Side-chain swaps in a nanobody against a SpoIIAA-like protein

The target was a SpoIIAA-like protein from Actinomycetota, possibly a single domain of it: MLKRISGMPAGTFGFEAIGKVDDDDVEDTVAPVLRNHIAQGGKVRVLYLLGPRMRKYEADAFGEKVRSVAHHPSAYEKVAVVTDEEWLRPALRVLSVLAPGQIRGFPVSALDAAKSWVSEGFEERGRPLTTP

The starting nanobody, numbered sequentially along its chain, was: DVQLVESGGGLVQAGGSLRLSCAASGFTSGISIMYWGRQAPGKGREWVSGILVKRNAKAYASSVKGRFTISRDNAKNTLYLQMNNLKPEDTALYYCAKIDFTKKGVKLYWGQGTQVTVSS

Here is the predicted structure of the unmutated complex.
């Protein structure tokens, strides 16, 4: 399943893979949140934790994420993938060209750095600055 | 299924050039990524360059940027790596890989590799 990570930095979404992850998890948990944000004119800053609680990530679910980025490249500002899976690191380097400068892989030990990176340069909309 | 066959490796002096080819057999549908990796003796695998096939979007490792150029001939279903200004540290077994994102899943294919040896 994909579980929403609490305590994510402002303007970002986080999802952790726990046990088996399939395309239903993507369509039921992730896609509604991201589509709603995009529909409101927001740009997506998302972190995926594929950590030690993950047993299996179904290829259909991963393929749907790749298709989403490919169809809406301007909707994504930053995509962090936190994983120790060796086969994913070369793929993530190539996938970074789908959204220039916006896809980055991190080892699981670097989760806090991934959270910081995915939130870099985010500014909250519409809040007036207080001038003393 | 997809088979990948690399060619174009060999012995070359430092400062020289080589062009590697990766002929892919089999039909590709959907989104595909192809890339070159290398493995030097006694070291781990290192990613070199990759391409998102349909969008011709390319990426390079910092150690080869400006010296290596990845390209693809869609009609021949062949991936190329033009390697210029070769250095002894570029000596490695170079392999191509393909990642297919299909309705049935992610399929990963590897070639056998082609040796590149750069003498000083």
């Amino acid at each position: 399943m994909l579980k929403r990570i609490s305590g994510m930095p402002a303007g970002t979404f986080g999802f952790e893979a726990i046990g088996k992850v399939d395309d239903d998890d993507v369509e039921d948990t992730v896609a509604p949140v991201l589509r709603n944000h995009i529909a409101q004119g927001g740009k997506v800053r998302v972190l995926y934790l594929l950590g030690p609680r993950m047993r299996k990530y179904e290829a259909d679910a991963f393929g749907e994420k790749v298709r989403s980025v490919a169809h809406h490249p301007s909707a994504y500002e930053k995509v962090a993938v936190v994983t120790d899976e060796e086969w994913l690191r070369p793929a993530l380097r190539v996938l970074s060209v789908l959204a220039p400068g916006q896809i980055r892989g991190f080892p699981v030990s670097a989760l806090d750095a991934a959270k910081s990176w995915v939130s870099e340069g985010f500014e909250e909309r519409g809040r007036p600055l207080t001038t003393p | 299924d997809v088979q990948l066959v690399e060619s174009g490796g060999g012995l070359v002096q430092a400062g020289g050039s080589l062009r590697l080819s990766c002929a892919a057999s089999g039909f590709t549908s959907g989104i595909s990524i192809m890339y070159w990796g290398r493995q030097a003796p006694g070291k781990g695998r290192e990613w070199v360059s990759g391409i998102l096939v349909k969008r011709n979007a390319k990426a390079y490792a910092s150690s080869v940027k400006g010296r290596f150029t990845i390209s693809r001939d869609n009609a021949k279903n062949t991936l190329y790596l033009q390697m210029n200004n070769l250095k002894p540290e570029d000596t490695a077994l170079y392999y191509c890989a393909k990642i297919d994102f299909t309705k049935k899943g992610v399929k990963l294919y590897w070639g056998q590799g082609t040796q590149v040896t750069v003498s000083s």

All structures and binding outcomes here were predicted by computer rather than measured.

Trial 1. When G50Y in CDR2 and V106F in CDR3 were put into the binder, predicted affinity fell. Neither the start nor this variant could be placed reliably on the target, so contacts could not explain the result. The start remained the reference, meaning the best design so far, on which each new trial was built.

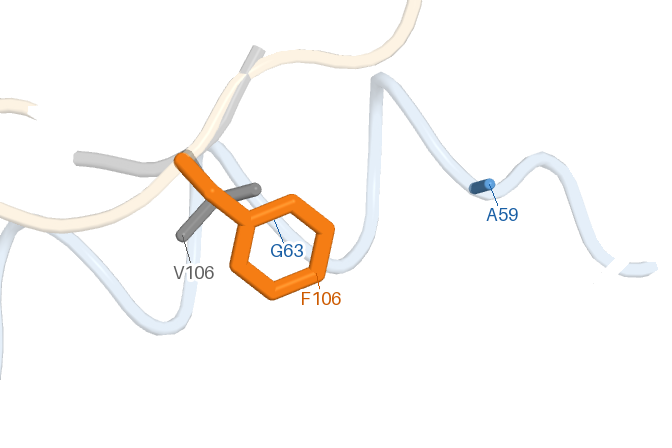
The V106F site beside target A59 and G63, with the old binder laid onto the new pose, the old side chain gray, the new one orange and target residues blue. Here and below, any dashes link polar atoms that lie close in one sampled model; the discussion ignores those that don't recur across predictions.

Trial 2. Compared with the reference, the variant carrying I33L and Y35R in CDR1 and L52W in CDR2 ranked lower for predicted binding. The swaps reshaped an aliphatic side chain, added a positive charge and introduced a large ring. There was still no dependable pose to interpret, and all three were discarded.

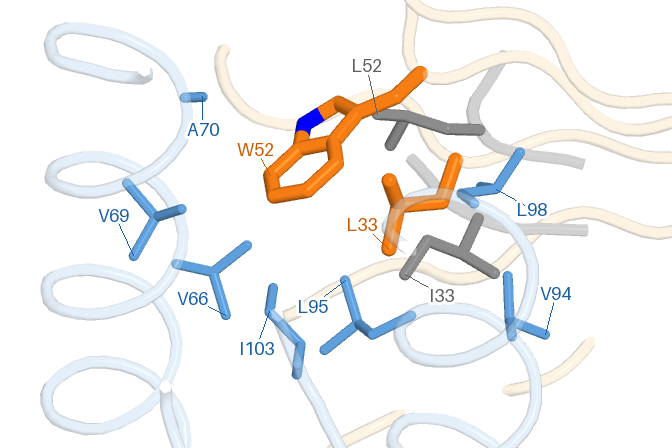
L52W and I33L, with target V66, A70, V94, L95 and L98.

Trial 3. With R55F and A57V in CDR2, the binder was predicted to bind more avidly. A credible pose emerged, in which binder V57 rested against the target's helical V97 and L98, while binder F55 grazed target R67 and A70. Valine plausibly offered that hydrophobic patch more surface than alanine, and removing the arginine may have avoided repulsion from R67. Neither swap was tested alone, and both entered the new reference.

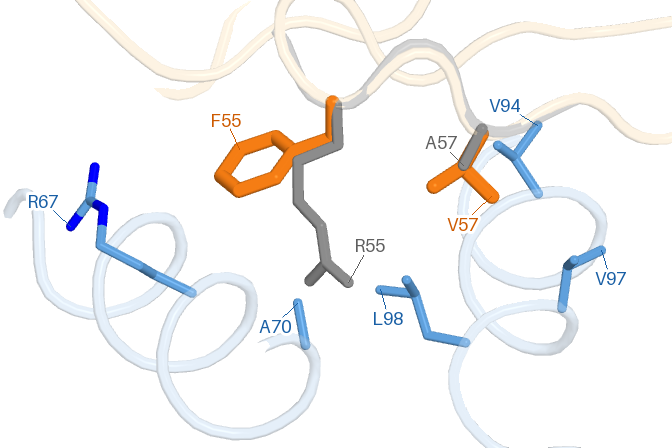
A57V and R55F near target R67, A70, V97 and L98, with the old binder laid onto the new pose.

Trial 4. Putting K103R and V106A into CDR3 lowered predicted affinity. Binder K103 had lain against target D60, whereas R103 only brushed K56, E58 and D60, suggesting that keeping the charge was not enough to keep the fit. Binder position 106 met target W87 as either valine or alanine. The reference stood.

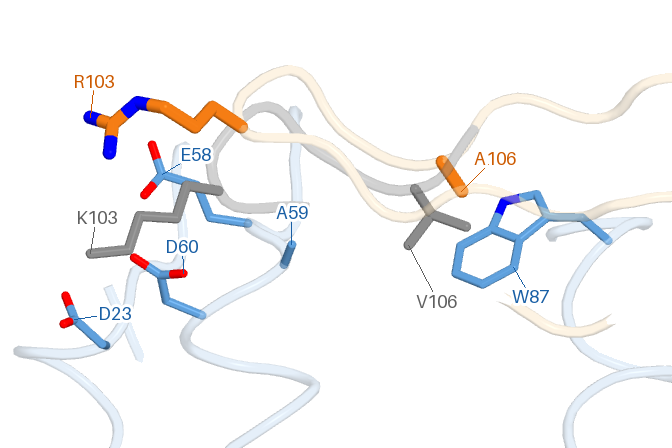
K103R and V106A, with target E58, D60 and W87.

Trial 5. Against the reference, the variant with I33K in CDR1 and V106Q in CDR3 ranked far lower for computed binding. Binder I33 had nestled among target A91, V94 and L95, and binder V106 against target W87. The variant had no reliable pose and was dropped. Burying charged or polar groups on such nonpolar surfaces probably cost them their hydration and offered little in return.

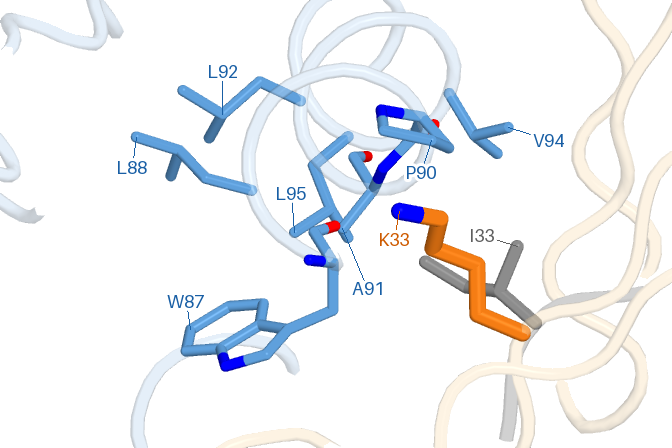
I33K near target A91, V94 and L95, with the variant laid onto the earlier pose.

Trial 6. With I99L and V106A in CDR3, the binder was expected to bind less avidly. Binder I99 had contacted target W87, P90 and A91, with binder V106 also meeting W87, but the variant could not be placed with confidence. Both swaps preserved nonpolar character, so altered shape or reduced bulk was the likelier cause. The reference was unchanged.

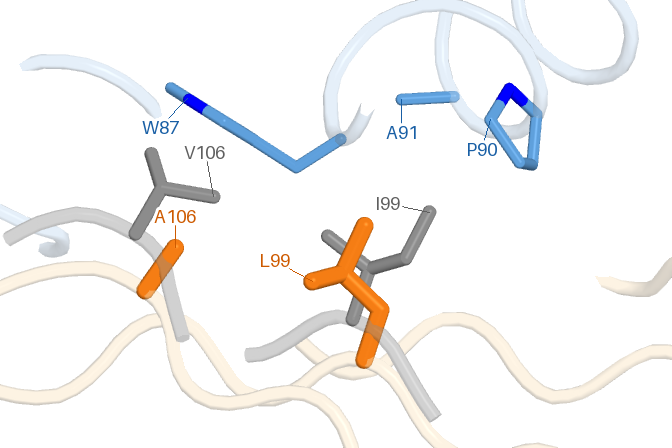
I99L and V106A, with target W87, P90 and A91.

Trial 7. When F101V and G105Y went into CDR3, predicted affinity fell sharply. Binder F101 had leaned on the target's aromatic F62 and W87, and binder G105 had skimmed target Y57. No convincing pose remained, and the pair was set aside. Valine may have been too short to span the two rings, or tyrosine may have disturbed a loop shape that needed glycine.

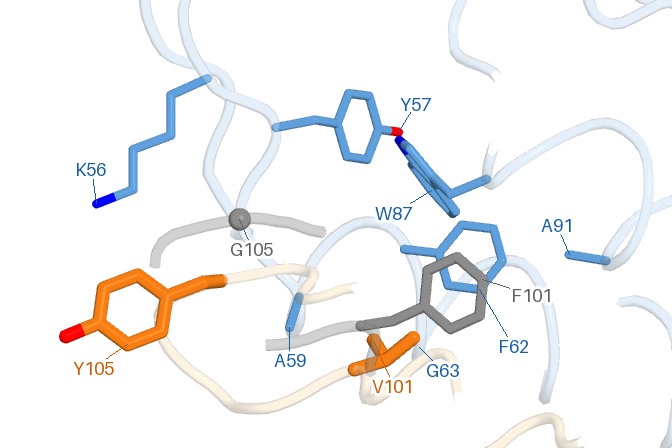
F101V and G105Y, with target Y57, F62 and W87.

Trial 8. Set beside the reference, the variant with I31E in CDR1 and G50W in CDR2 ranked much lower for modelled binding. Binder I31 had covered target G63, and binder G50 had lain just within reach of target V94. The variant lacked a trustworthy pose and was rejected. A carboxylate against the helix surface, or an indole where there had been no side chain, could each have been responsible.

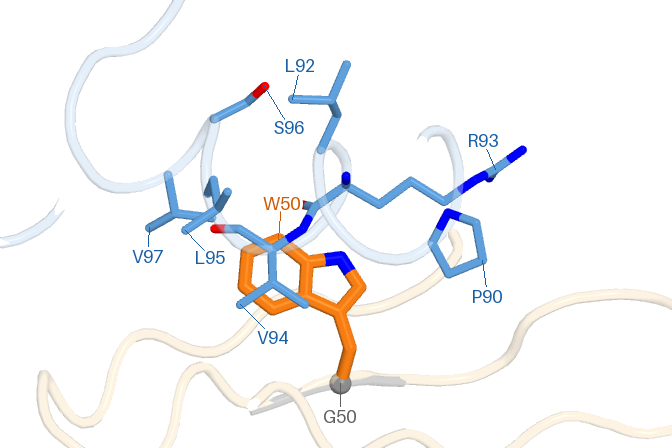
G50W near target P90, R93 and V94, with the variant laid onto the earlier pose.

Trial 9. With Y35H in CDR1 and A59D in CDR2, the binder was predicted to bind far less avidly. Binder Y35 had rested on target P90, and binder A59 on target V94, but after the swaps the placement became uncertain. Aspartate was probably a poor neighbor for valine, and histidine offered proline a smaller, more polar ring. Neither was kept.

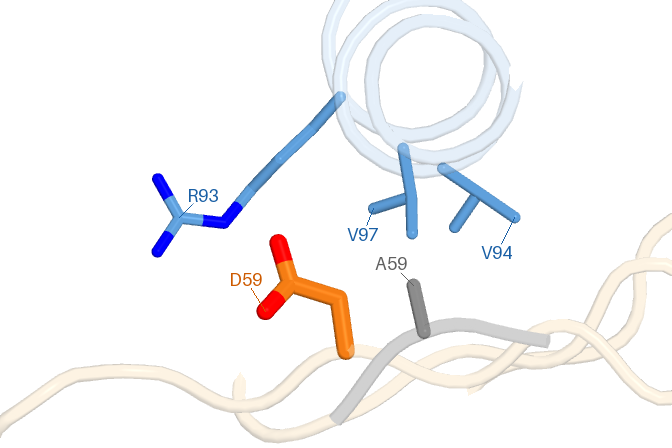
The binder's A59D swap, with target R93, V94 and V97.

Trial 10. Introducing I51V in CDR2 with F101W and K103R in CDR3 reduced predicted affinity. In the reference, binder I51 lightly touched target V94, binder F101 met F62 and W87, and binder K103 met D60. Although each swap was conservative, the variant had no dependable pose, and the loss could not be assigned to any one of them. The reference stood.

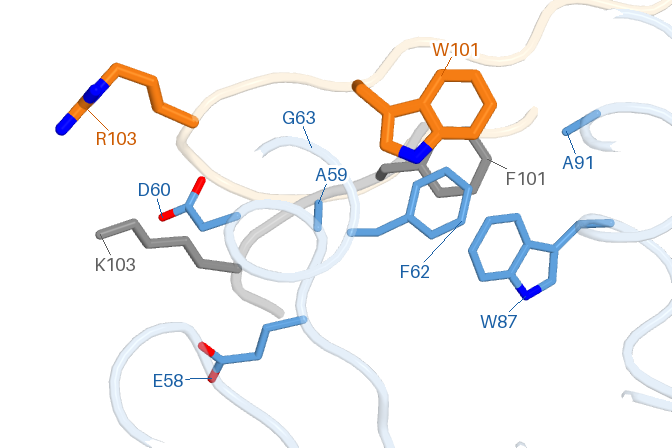
F101W and K103R, with target D60, F62 and W87.

Trial 11. Benchmarked against the reference, the variant with I33N in CDR1 and G50E in CDR2 ranked lower for predicted binding. It adopted a different pose. Binder position 33 left target A91, V94 and L95 to lie against P90 and hydrogen-bond to its backbone. Binder position 50 exchanged a glancing contact with target V94 for contacts with P90 and R93, including a salt bridge to the arginine. These polar gains apparently did not repay the lost hydrophobic packing, and the swaps were dropped.

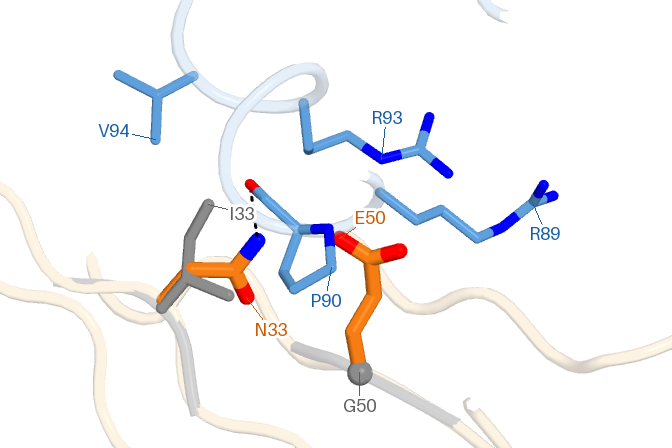
I33N and G50E near target P90, R93 and V94, with the old binder laid onto the new pose.

Trial 12. With I51V in CDR2 and F101W and K107N in CDR3, the binder was expected to bind less tightly. Binder K107 had made no lasting contact with the target, and the variant's placement was too uncertain to show what became of the contacts at 51 and 101. The result echoed trial 10 but could not separate the shared I51V and F101W. The reference was retained.

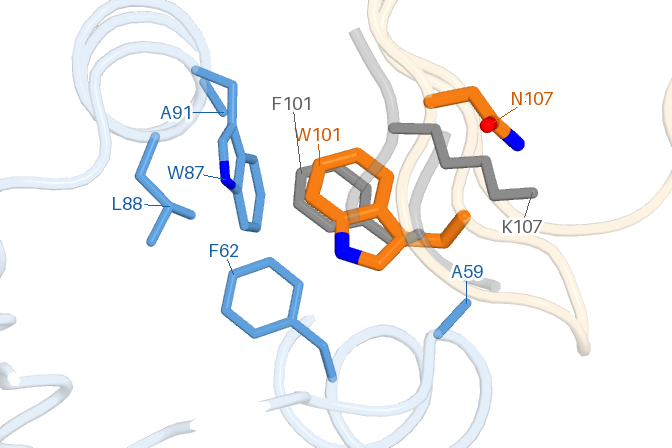
F101W and K107N, with target F62, W87 and L88.

Trial 13. When G30S in CDR1 and F101W in CDR3 were put into the binder, predicted affinity rose. Binder W101 kept target F62 and W87 and also reached target A59, while position 30 made no steady contact before or after. Elsewhere, binder I31 gained target F62, binder L52 lost target L95, and binder K54 came near the like-charged target R67. The larger ring plausibly filled the aromatic site better, which cast suspicion on its companions in trials 10 and 12, although G30S may have helped indirectly. This variant became the reference.

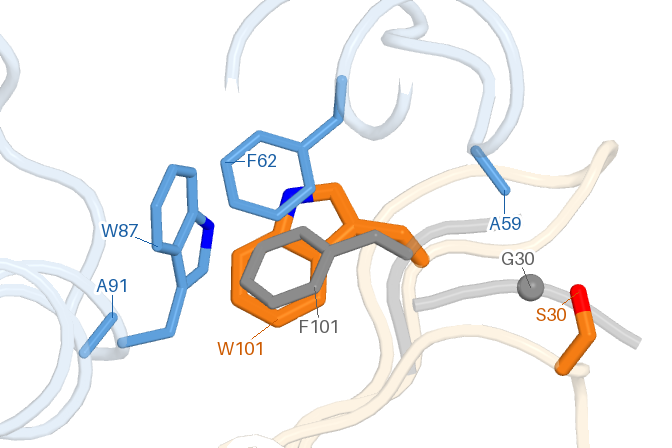
F101W and G30S, with target A59, F62, W87 and A91.

Trial 14. Relative to the reference, the CDR3 variant with I99L, V106A and K107N ranked lower for computed binding. Binder L99 kept target W87 but gave up P90 and A91, binder A106 still met W87, and position 107 still had no steady partner. Binder W101 gained a hydrogen bond to the backbone of target Y57, yet binder I33 lost target L95 and framework W47 lost target P90. Thinner packing along that helix may have outweighed the new bond, and the variant was not adopted.

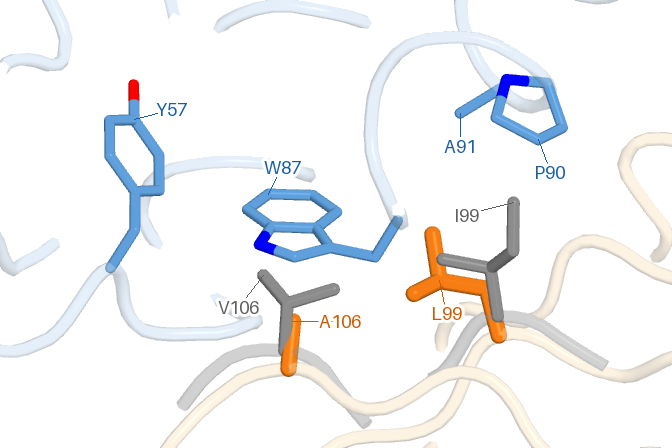
I99L and V106A, with target Y57, W87, P90 and A91.

Trial 15. With M34Y in CDR1 and I99L and V106A in CDR3, the binder was predicted to bind more avidly. Binder position 99 again lost target P90 and A91, and both CDR3 positions kept W87. Position 34 had no steady contact as either residue, but neighboring Y35 now pressed against target A91 and hydrogen-bonded to its backbone. Binder I33 traded target L95 for F62, and binder L108 lost target E86. Since the CDR3 pair had featured in losses in trials 6 and 14, Y34 may have helped by repositioning CDR1, though no variant isolated it. All three swaps entered the reference.

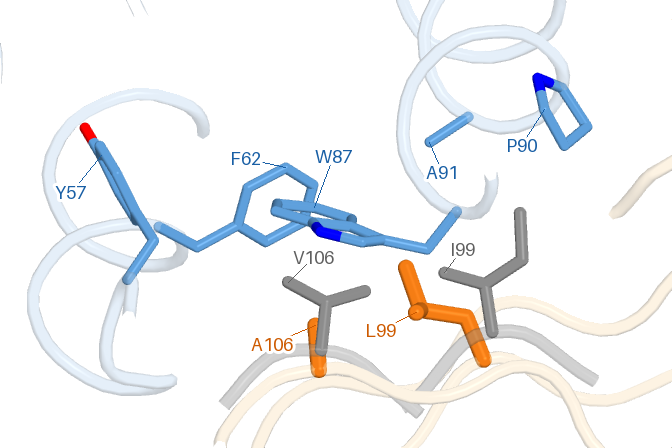
I99L and V106A, with target Y57, F62, W87, P90 and A91.

Trial 16. Putting I31P into CDR1 and G50I into CDR2 made predicted affinity fall steeply. Binder I31 had lain across target F62, G63 and V66, and binder G50 had just reached target V94. The variant had no credible pose and was discarded. Proline may have bent the loop and removed packing surface, while isoleucine may have crowded the target helix.

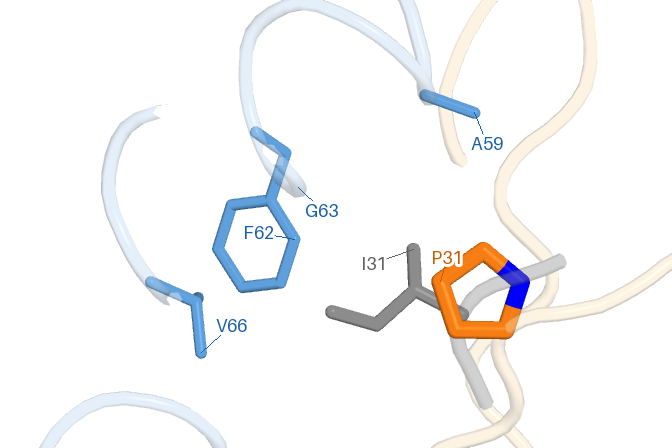
I31P near target F62, G63 and V66, with the variant laid onto the earlier pose.

The best design overall came from trial 15 and carried G30S, M34Y, R55F, A57V, I99L, F101W and V106A. It ranked far above the start for predicted binding, and its interface was modelled with moderate confidence. Its sequence was: DVQLVESGGGLVQAGGSLRLSCAASGFTSSISIYYWGRQAPGKGREWVSGILVKFNVKAYASSVKGRFTISRDNAKNTLYLQMNNLKPEDTALYYCAKLDWTKKGAKLYWGQGTQVTVSS

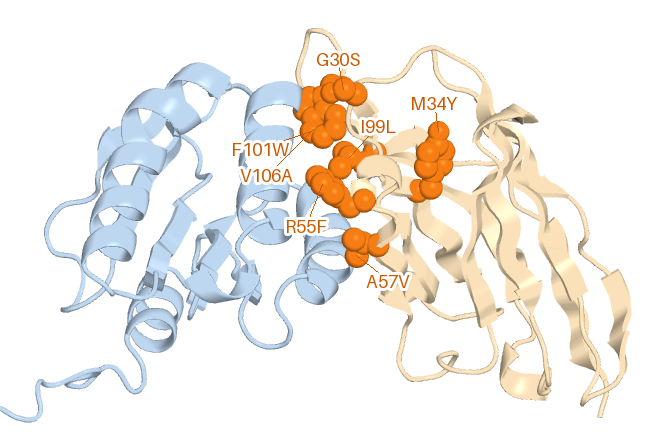
The whole final complex, with the target pale blue, the binder pale orange and side chains that differ from the start as orange spheres.

The predictions favored a largely hydrophobic binder face over the target's helical stretches from A59 to A70 and from W87 to L98. In CDR1, this meant isoleucine at 31 against target F62, G63 and V66, isoleucine at 33 against F62, A91 and V94, and tyrosine at 35 over P90, A91 and V94, bonded to the A91 backbone. In CDR2, it meant phenylalanine at 55 beside target V66, R67 and A70, valine at 57 against V97 and L98, and alanine at 59 against V94. Framework W47 covered target P90 and R93.

In CDR3, the favored arrangement was a large aromatic at 101 spanning target F62 and W87, with aliphatic residues at 99, 106 and 108 gathered around W87. Binder W101 hydrogen-bonded to the backbone of target Y57, and the backbone of binder K103 to target K56, both in a target loop.

The predictions disfavored designs with charged or polar residues at binder positions 31, 33 and 59, proline at 31, histidine or arginine at 35, valine at 51 or 101, arginine at 103, or any tested replacement for G50. Because swaps always came in groups, these preferences were inferences about combinations. On the whole, they favored keeping the nonpolar surfaces covered over trading that cover for a salt bridge or hydrogen bond.